# Design review: a minibinder for a DUF2147 domain-containing protein

Target, a DUF2147 domain-containing protein from Bacteroidota: MYKVLFSFLLMLVSMAGFSQNTKDPIIGKWTDDAQDRTIEFVAQGDHFNAVILKAKDGSLVGKTQISGLQKNGSDAYKNGTIYVIKQGKTASCTAKINGNNQLVITGKMGFFSKSQTWTRTK

Starting binder, 71 residues: SLNMSPEELEKLFDLVAPDVKKEPHSDDPEVIFNSLFRIIKKHLPDATDEELEGYVVVINAMFKKFMDELQ

A model of the two together, with the target as the first chain:
Amino acid sequence: MYKVLFSFLLMLVSMAGFSQNTKDPIIGKWTDDAQDRTIEFVAQGDHFNAVILKAKDGSLVGKTQISGLQKNGSDAYKNGTIYVIKQGKTASCTAKINGNNQLVITGKMGFFSKSQTWTRTK
Amino acid sequence: SLNMSPEELEKLFDLVAPDVKKEPHSDDPEVIFNSLFRIIKKHLPDATDEELEGYVVVINAMFKKFMDELQ
Repeated sequence: MYKVLFSFLLMLVSMAGFSQNTKDPIIGKWTDDAQDRTIEFVAQGDHFNAVILKAKDGSLVGKTQISGLQKNGSDAYKNGTIYVIKQGKTASCTAKINGNNQLVITGKMGFFSKSQTWTRTK
Repeated sequence: SLNMSPEELEKLFDLVAPDVKKEPHSDDPEVIFNSLFRIIKKHLPDATDEELEGYVVVINAMFKKFMDELQ
């Protein structure tokens, strides 16, 4: 009996070690009311991608807005790519979470930089 | 005046973008102008300085618009 429980406990520990017990703060849905846009961050390995859930241009729904963000501390992220899908162009990006509910995404192309603030939504 | 169509300007934007991406960040308009002038001249070596200055103005505006559209 205890041998079966020990094996089951080891399996649970292995599965728990495989699952993410603490959800990364960037995971979830974020809205930018100025653009009438909602994106959802999900984990893909040790990186984070954002998919468009809502946009003024409905043809954008389902497409990737941001890819490849890497954790850079507890509330910061680096080395991301942001897509301007209609132009077929990209820039690099970083992200920072302020409090639990504000996400600042900063796009960069050499000299040029622009920040945009997103709000967590359900 | 510019001797390029919107399509030709878009091609120039795409041609210079890899070089622009390598530049360090700057908020100084003179640094941006001089770097864009050098980069565009590399790709358009036969353009006059007056033509290059015009291309810098337009290309800078196109990059600013592109950055605004990341939002």

The site centres on a target hairpin running from G107 to Q116, with M109, F111 and F112 around its tip. Beside it lie the target's I82, V84, K89 and A91. The binder approaches with three helices, the loop after helix 1 and a short tail.

All structures and binding outcomes here are computed, with no affinity measurements behind them. Each round mutates the template, the best design so far, and is compared with it. Mutated residues are the binder's, and the partners they contact are the target's.

## The hairpin tip and its flanks

Round 1 is E23→D/F66→Y. Loop residue E23 rests against F111, while F66 in helix 3 covers V84, K89, T90, A91 and M109. Predicted affinity decreases sharply. D23 has no lasting contact, Y66 trades V84, T90 and A91 for Q87, and the binder's D68 loses its salt bridge to K114. The added hydroxyl may suit this largely nonpolar patch poorly, though either mutation could be responsible.

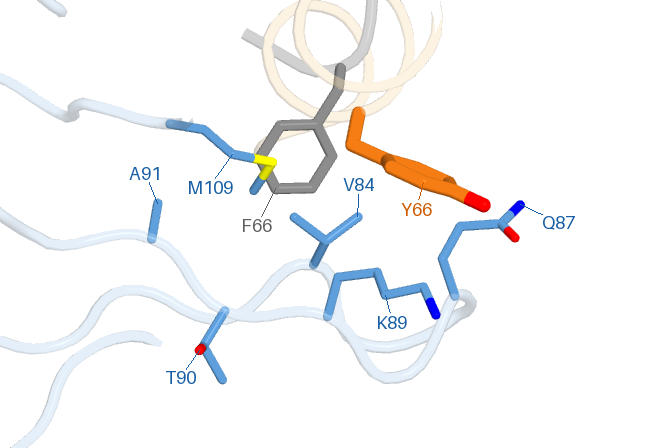
F66→Y near target V84, K89, A91 and M109, with the old side chain gray, the new one orange and target residues blue. The close-ups each come from a single predicted structure, whose polar contacts are dashed; some don't hold up in repeat predictions, and the text doesn't count them.

Round 2 makes H25→E/S26→T in the loop. H25 lies against F111 and hydrogen-bonds to its backbone, and S26 only grazes it. The variant is predicted to bind just like the template. E25 hydrogen-bonds to S113 and T26 stays peripheral, so one polar contact seems to substitute for another.

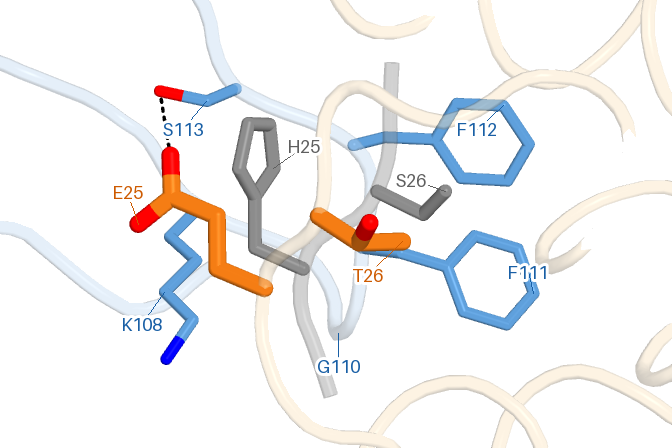
H25→E/S26→T beside target F111, F112 and S113.

Round 3 is H25→E/L36→M, where helix 2 residue L36, like H25, touches F111. This binder is expected to bind more tightly and becomes the template. E25 again bonds to S113, M36 reaches both F111 and F112, and the binder's N60 picks up F112. Round 2 hints that the flexible methionine supplies the gain, but it is never tested alone.

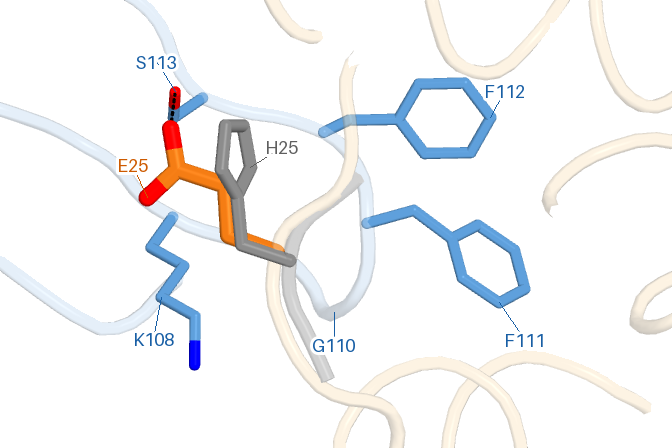
H25→E beside target K108, F111 and S113.

Round 4 tries E25→Q/Q71→M. E25 bonds to S113, and the terminal Q71 makes a backbone hydrogen bond to R37. Modelled affinity is maintained, and the template stays. Q25 touches S113 without the bond, M71 settles among I82, I105, Q116 and W118, and the binder's L70 leaves A91. The new nonpolar contacts may merely offset those losses.

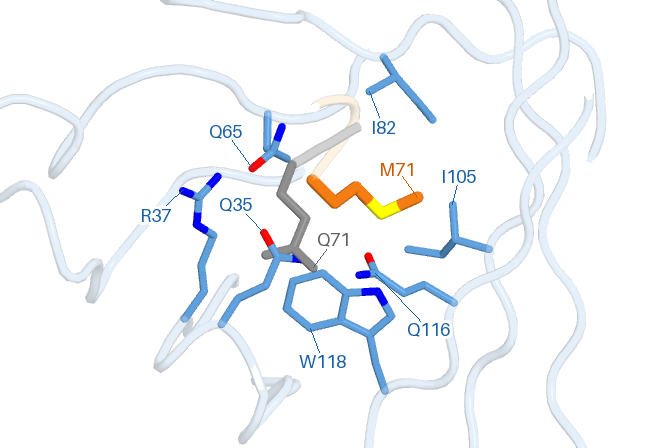
Q71→M near target R37, I82, I105, Q116 and W118.

## Helix 1, the loop and the tail

Round 5 is D14→L/P24→W. D14 in helix 1 forms a salt bridge with K89, and P24 skims G110 and F111. The prediction is for much looser binding, with no reliable placement on the target. Losing the charge pair could explain this, as could replacing a loop-stiffening proline with a bulky ring.

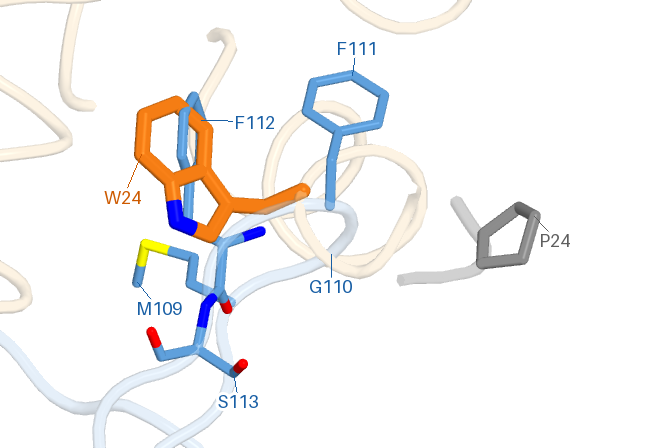
P24→W near target G110 and F111, with the variant superposed on the earlier design's pose.

Round 6 introduces A17→M/E69→N. A17 in helix 1 makes no consistent contact, and E69 in the tail hydrogen-bonds to Q87. The binder is predicted to hold the target more tightly, and both mutations enter the template. M17 spans K89 and M109, while N69 only brushes V84. The binder's K21 gains a bond to the T90 backbone and its M67 reaches M109, although L70 leaves V84 and A91. Methionine plausibly fills space that alanine left empty, but its contribution is not isolated.

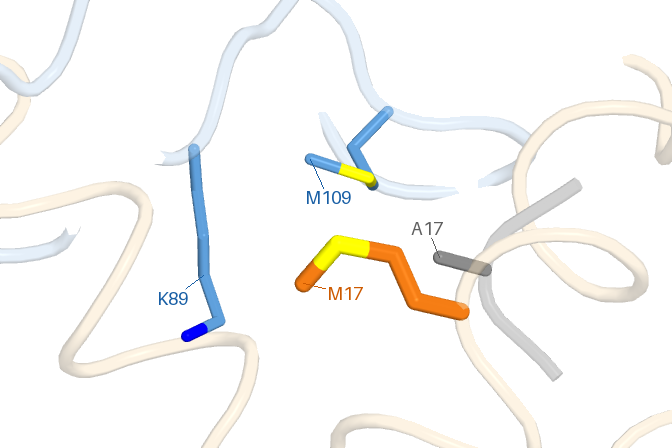
A17→M beside target K89 and M109.

Round 7 is D14→E/E23→K, altering the salt-bridge partner of K89 and a neighbour of F111. Computed affinity holds steady, so neither is kept. E14 retains the bridge and K23 still lies against F111. The charge reversal is probably tolerated because that contact uses the side chain's hydrocarbon stem.

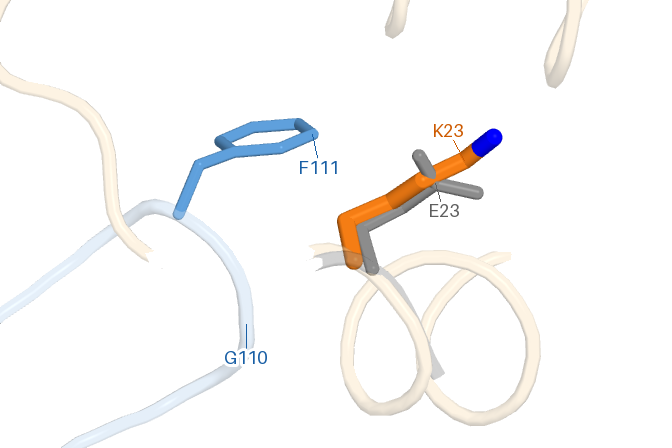
E23→K next to target G110 and F111.

Round 8 makes V20→N/Q71→Y. V20 in helix 1 nestles among M109, F111 and F112, while Q71 touches the target's Q35 and hydrogen-bonds to its D32 and R37. Predicted binding is far weaker, and no dependable pose emerges. A polar amide in the hydrophobic cluster is the likelier cause, though the tyrosine may contribute.

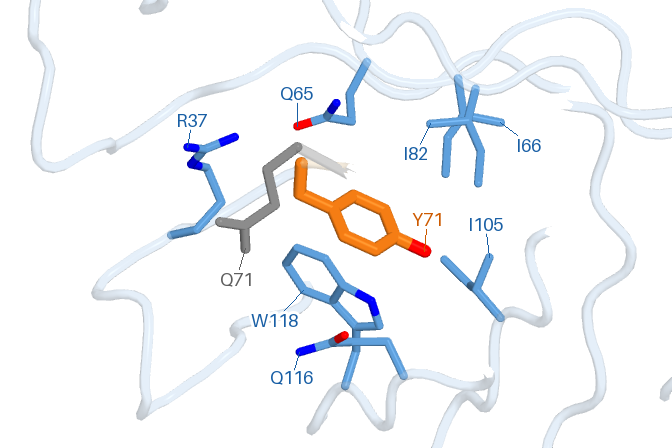
Q71→Y near target R37, Q65, I82 and W118.

Round 9 is E25→D alone, shortening the side chain that bonds to S113. The variant is expected to bind as tightly as the template, which stays. D25 forms a salt bridge with K108 instead, suggesting that this position has a choice of polar partners.

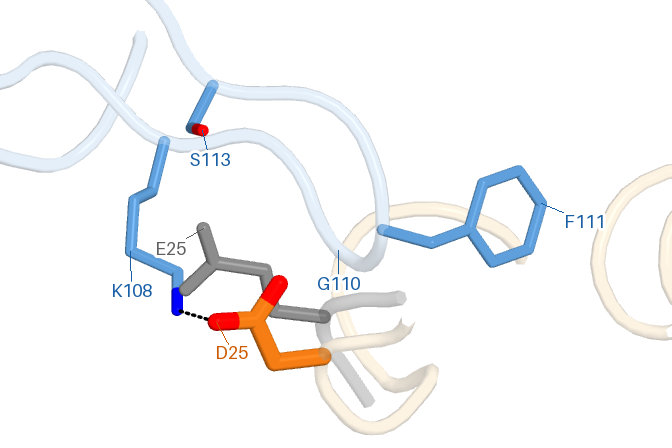
E25→D near target K108 and S113.

## Around target F111

Round 10 makes S35→G in binder helix 2, where the serine contacts F111. Predicted affinity increases, and G35 joins the template. Glycine hardly meets F111, but the binder's I39 now reaches the ring while V20 lets go of it. Removing a small polar side chain apparently lets F111 settle differently against helix 2, outweighing glycine's usual cost in a helix.

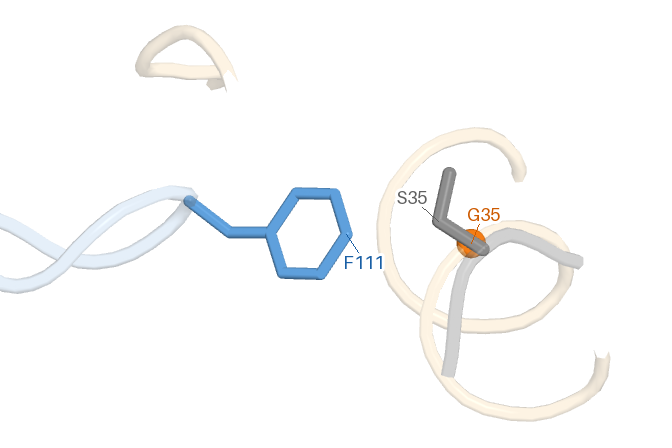
S35→G beside target F111.

Round 11 is P24→S, at a residue only marginally in touch with G110 and F111. The model predicts much looser binding. S24 is equally marginal, so the contacts do not explain the drop. Proline may hold the loop in shape, which would also fit round 5.

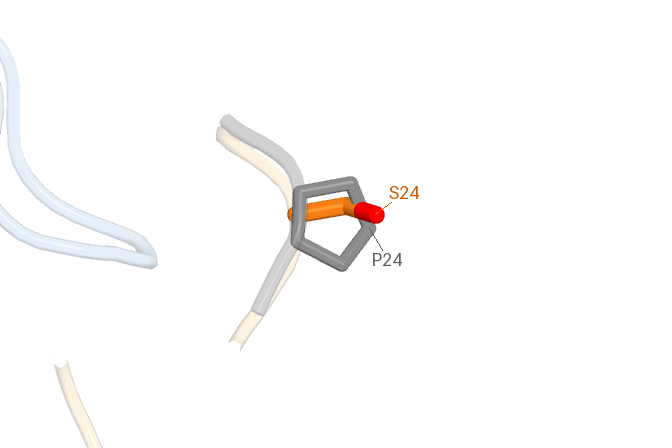
P24→S, with no target residue close enough to be drawn.

Round 12 combines E10→Y/E23→D. E10 in helix 1 by now only brushes K89, and E23 rests on F111. This binder is expected to bind less tightly. Y10 finds no stable partner, while D23 keeps F111. Removing an acid near K89 may cost some attraction, but D23 also appears in round 1 and remains a suspect.

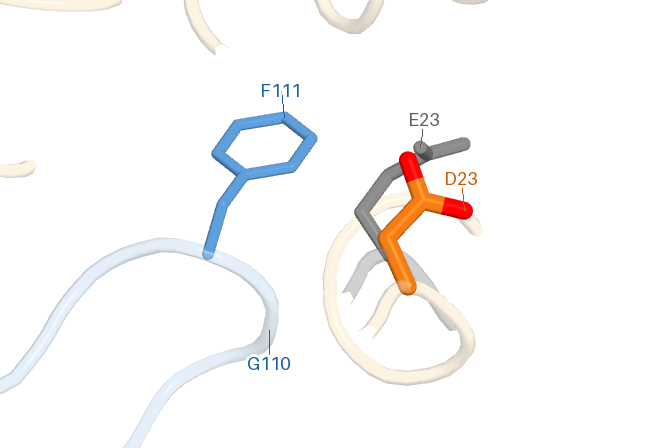
E23→D next to target G110 and F111.

Round 13 tests I39→M, at the helix 2 contact with F111. Modelled affinity is unchanged, and I39 stays. M39 also meets the ring, though the binder's N60 loses F112. Either hydrophobic side chain seems adequate here.

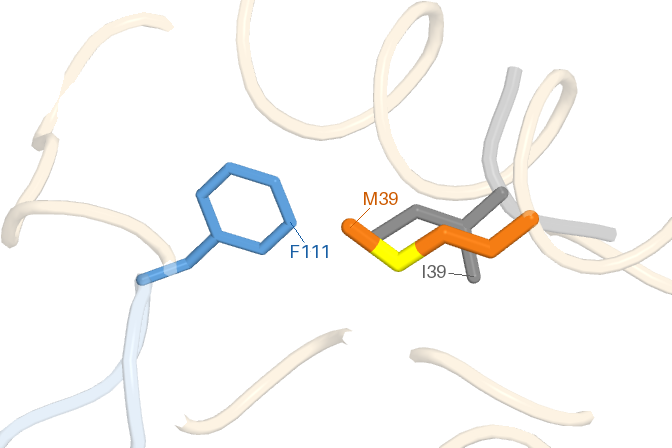
I39→M against target F111.

## Helix 3, the tail and the loop

Round 14 is V20→R/L70→R. V20 contacts M109 and F112, and L70 leans on I82. Binding is predicted to be far looser, and the binder cannot be placed with confidence. Both mutations put a long, charged side chain against nonpolar surface on a lysine-rich face, so either could be the cause.

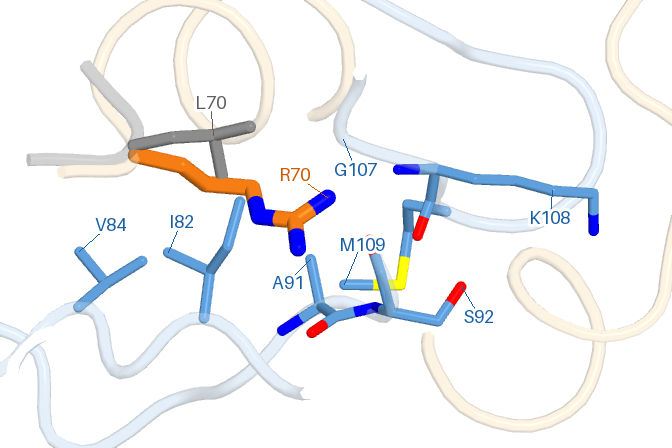
L70→R near target I82, V84 and A91, with the variant superposed on the earlier design's pose.

Round 15 makes V31→I/F63→V. V31 in helix 2 grazes F111, and F63 in helix 3 sits against M109 and F112. The variant is expected to bind less tightly. I31 stays marginal and V63 keeps both partners, but the binder's V20 and M36 lose F112, and its M17 loses K89. The large ring may support the surrounding side chains in a way valine cannot.

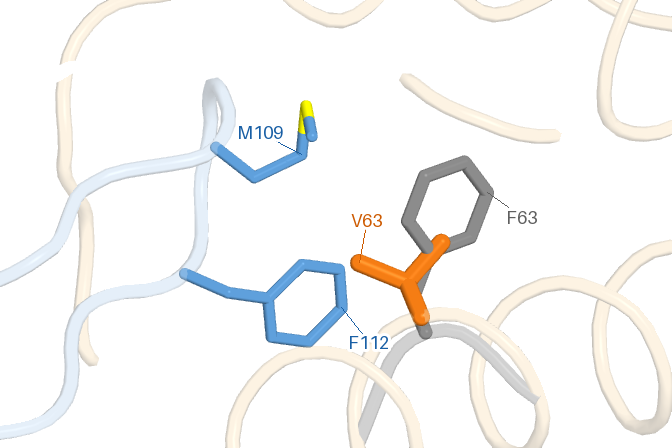
F63→V beside target M109 and F112.

Round 16 is E23→Q/F63→I, changing the loop contact with F111 and the same helix 3 ring. Computed affinity decreases. Q23 touches G110 and F111 and makes a backbone hydrogen bond to K108. I63 retains M109 and F112, yet the binder's V20 loses both and M17 again leaves K89. The repeated pattern points to the missing phenylalanine, although neither round isolates it.

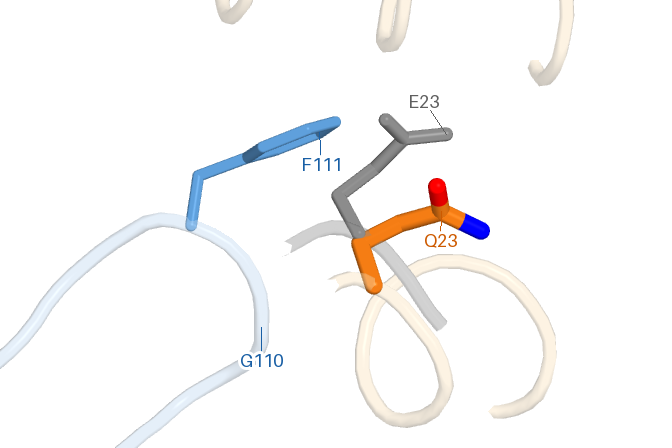
E23→Q next to target G110 and F111.

Round 17 tries E23→W alone, at the contact with F111. It is predicted to bind just like the template and is not kept. W23 lies against F111 and makes a backbone hydrogen bond to K108. The position is probably exposed enough to accept bulk without profiting from it.

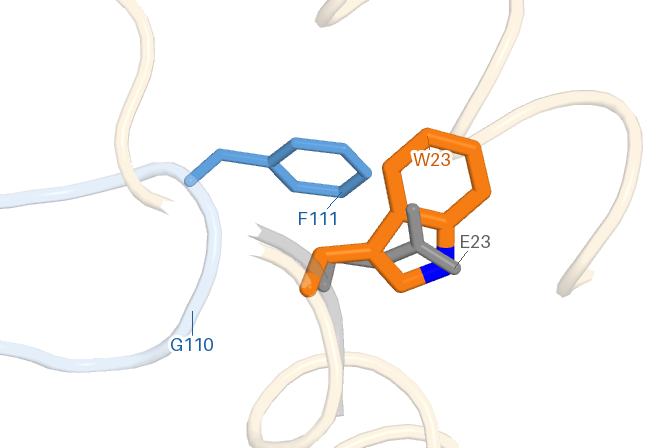
E23→W next to target G110 and F111.

Round 18 is S26→V/Q71→D. S26 shares a backbone-to-backbone hydrogen bond with F111, while Q71 touches the target's Q35 and R37, bonding to R37 through its backbone. The variant is modelled to bind less tightly. V26 keeps its bond and adds contact with F111. D71 bonds to Q116 but gives up Q35 and the hydrogen bond to R37. The shorter acid may anchor the tail less well, or branched valine may strain the loop.

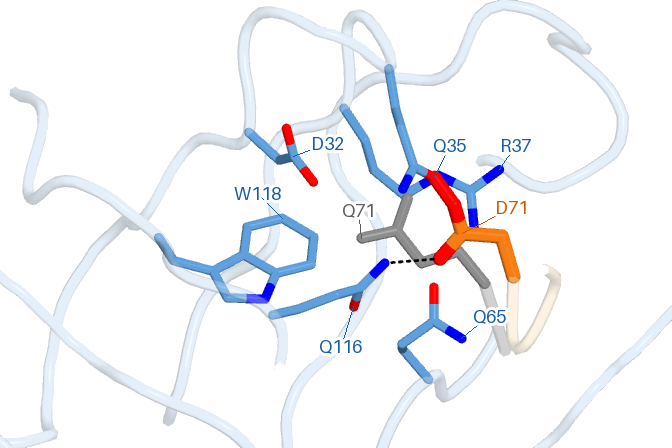
Q71→D near target Q35, R37 and Q116.

## What the target wants

The best design is the round 10 template, carrying A17→M/H25→E/S35→G/L36→M/E69→N. It has a confidently modelled interface and is predicted to bind far more tightly than the starting binder.

Its sequence: SLNMSPEELEKLFDLVMPDVKKEPESDDPEVIFNGMFRIIKKHLPDATDEELEGYVVVINAMFKKFMDNLQ

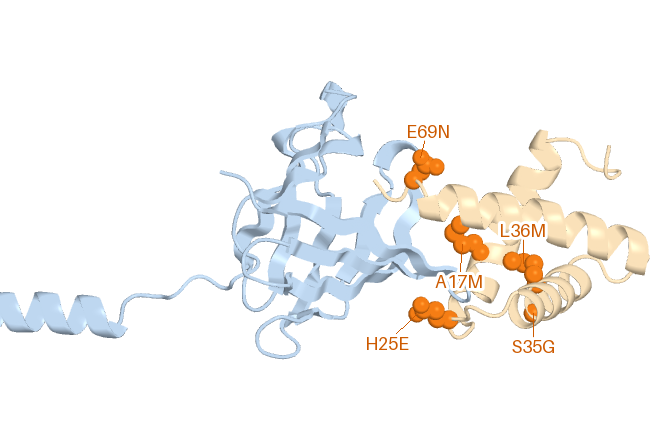
The whole final complex, with the target pale blue, the binder pale orange and side chains that differ from the start as orange spheres.

The predictions favor a hydrophobic cradle for the target's M109, F111 and F112, built from binder M17, V20, I32, M36, F63 and M67, with I or M at 39. They favor glycine over serine at binder position 35, apparently to make room for F111, and proline at 24, probably for loop shape. Binder F66 and L70 cover the neighbouring nonpolar patch at target V84 and I82.

Around the rim, the favored designs keep an acid at binder position 14 for target K89, D68 for target K114, and a backbone bond from S26 to target F111. Binder position 25 accepts several polar residues, and 23 accepts E, K or W.

The predictions argue against replacing P24. On the less certain evidence of paired mutations, they also disfavor polar or charged residues at binder positions 20 and 70, smaller aliphatic residues at 63, tyrosine at 66, leucine at 14 and aspartate at 23. Extra contacts alone do not ensure a predicted gain, especially in the loop and tail.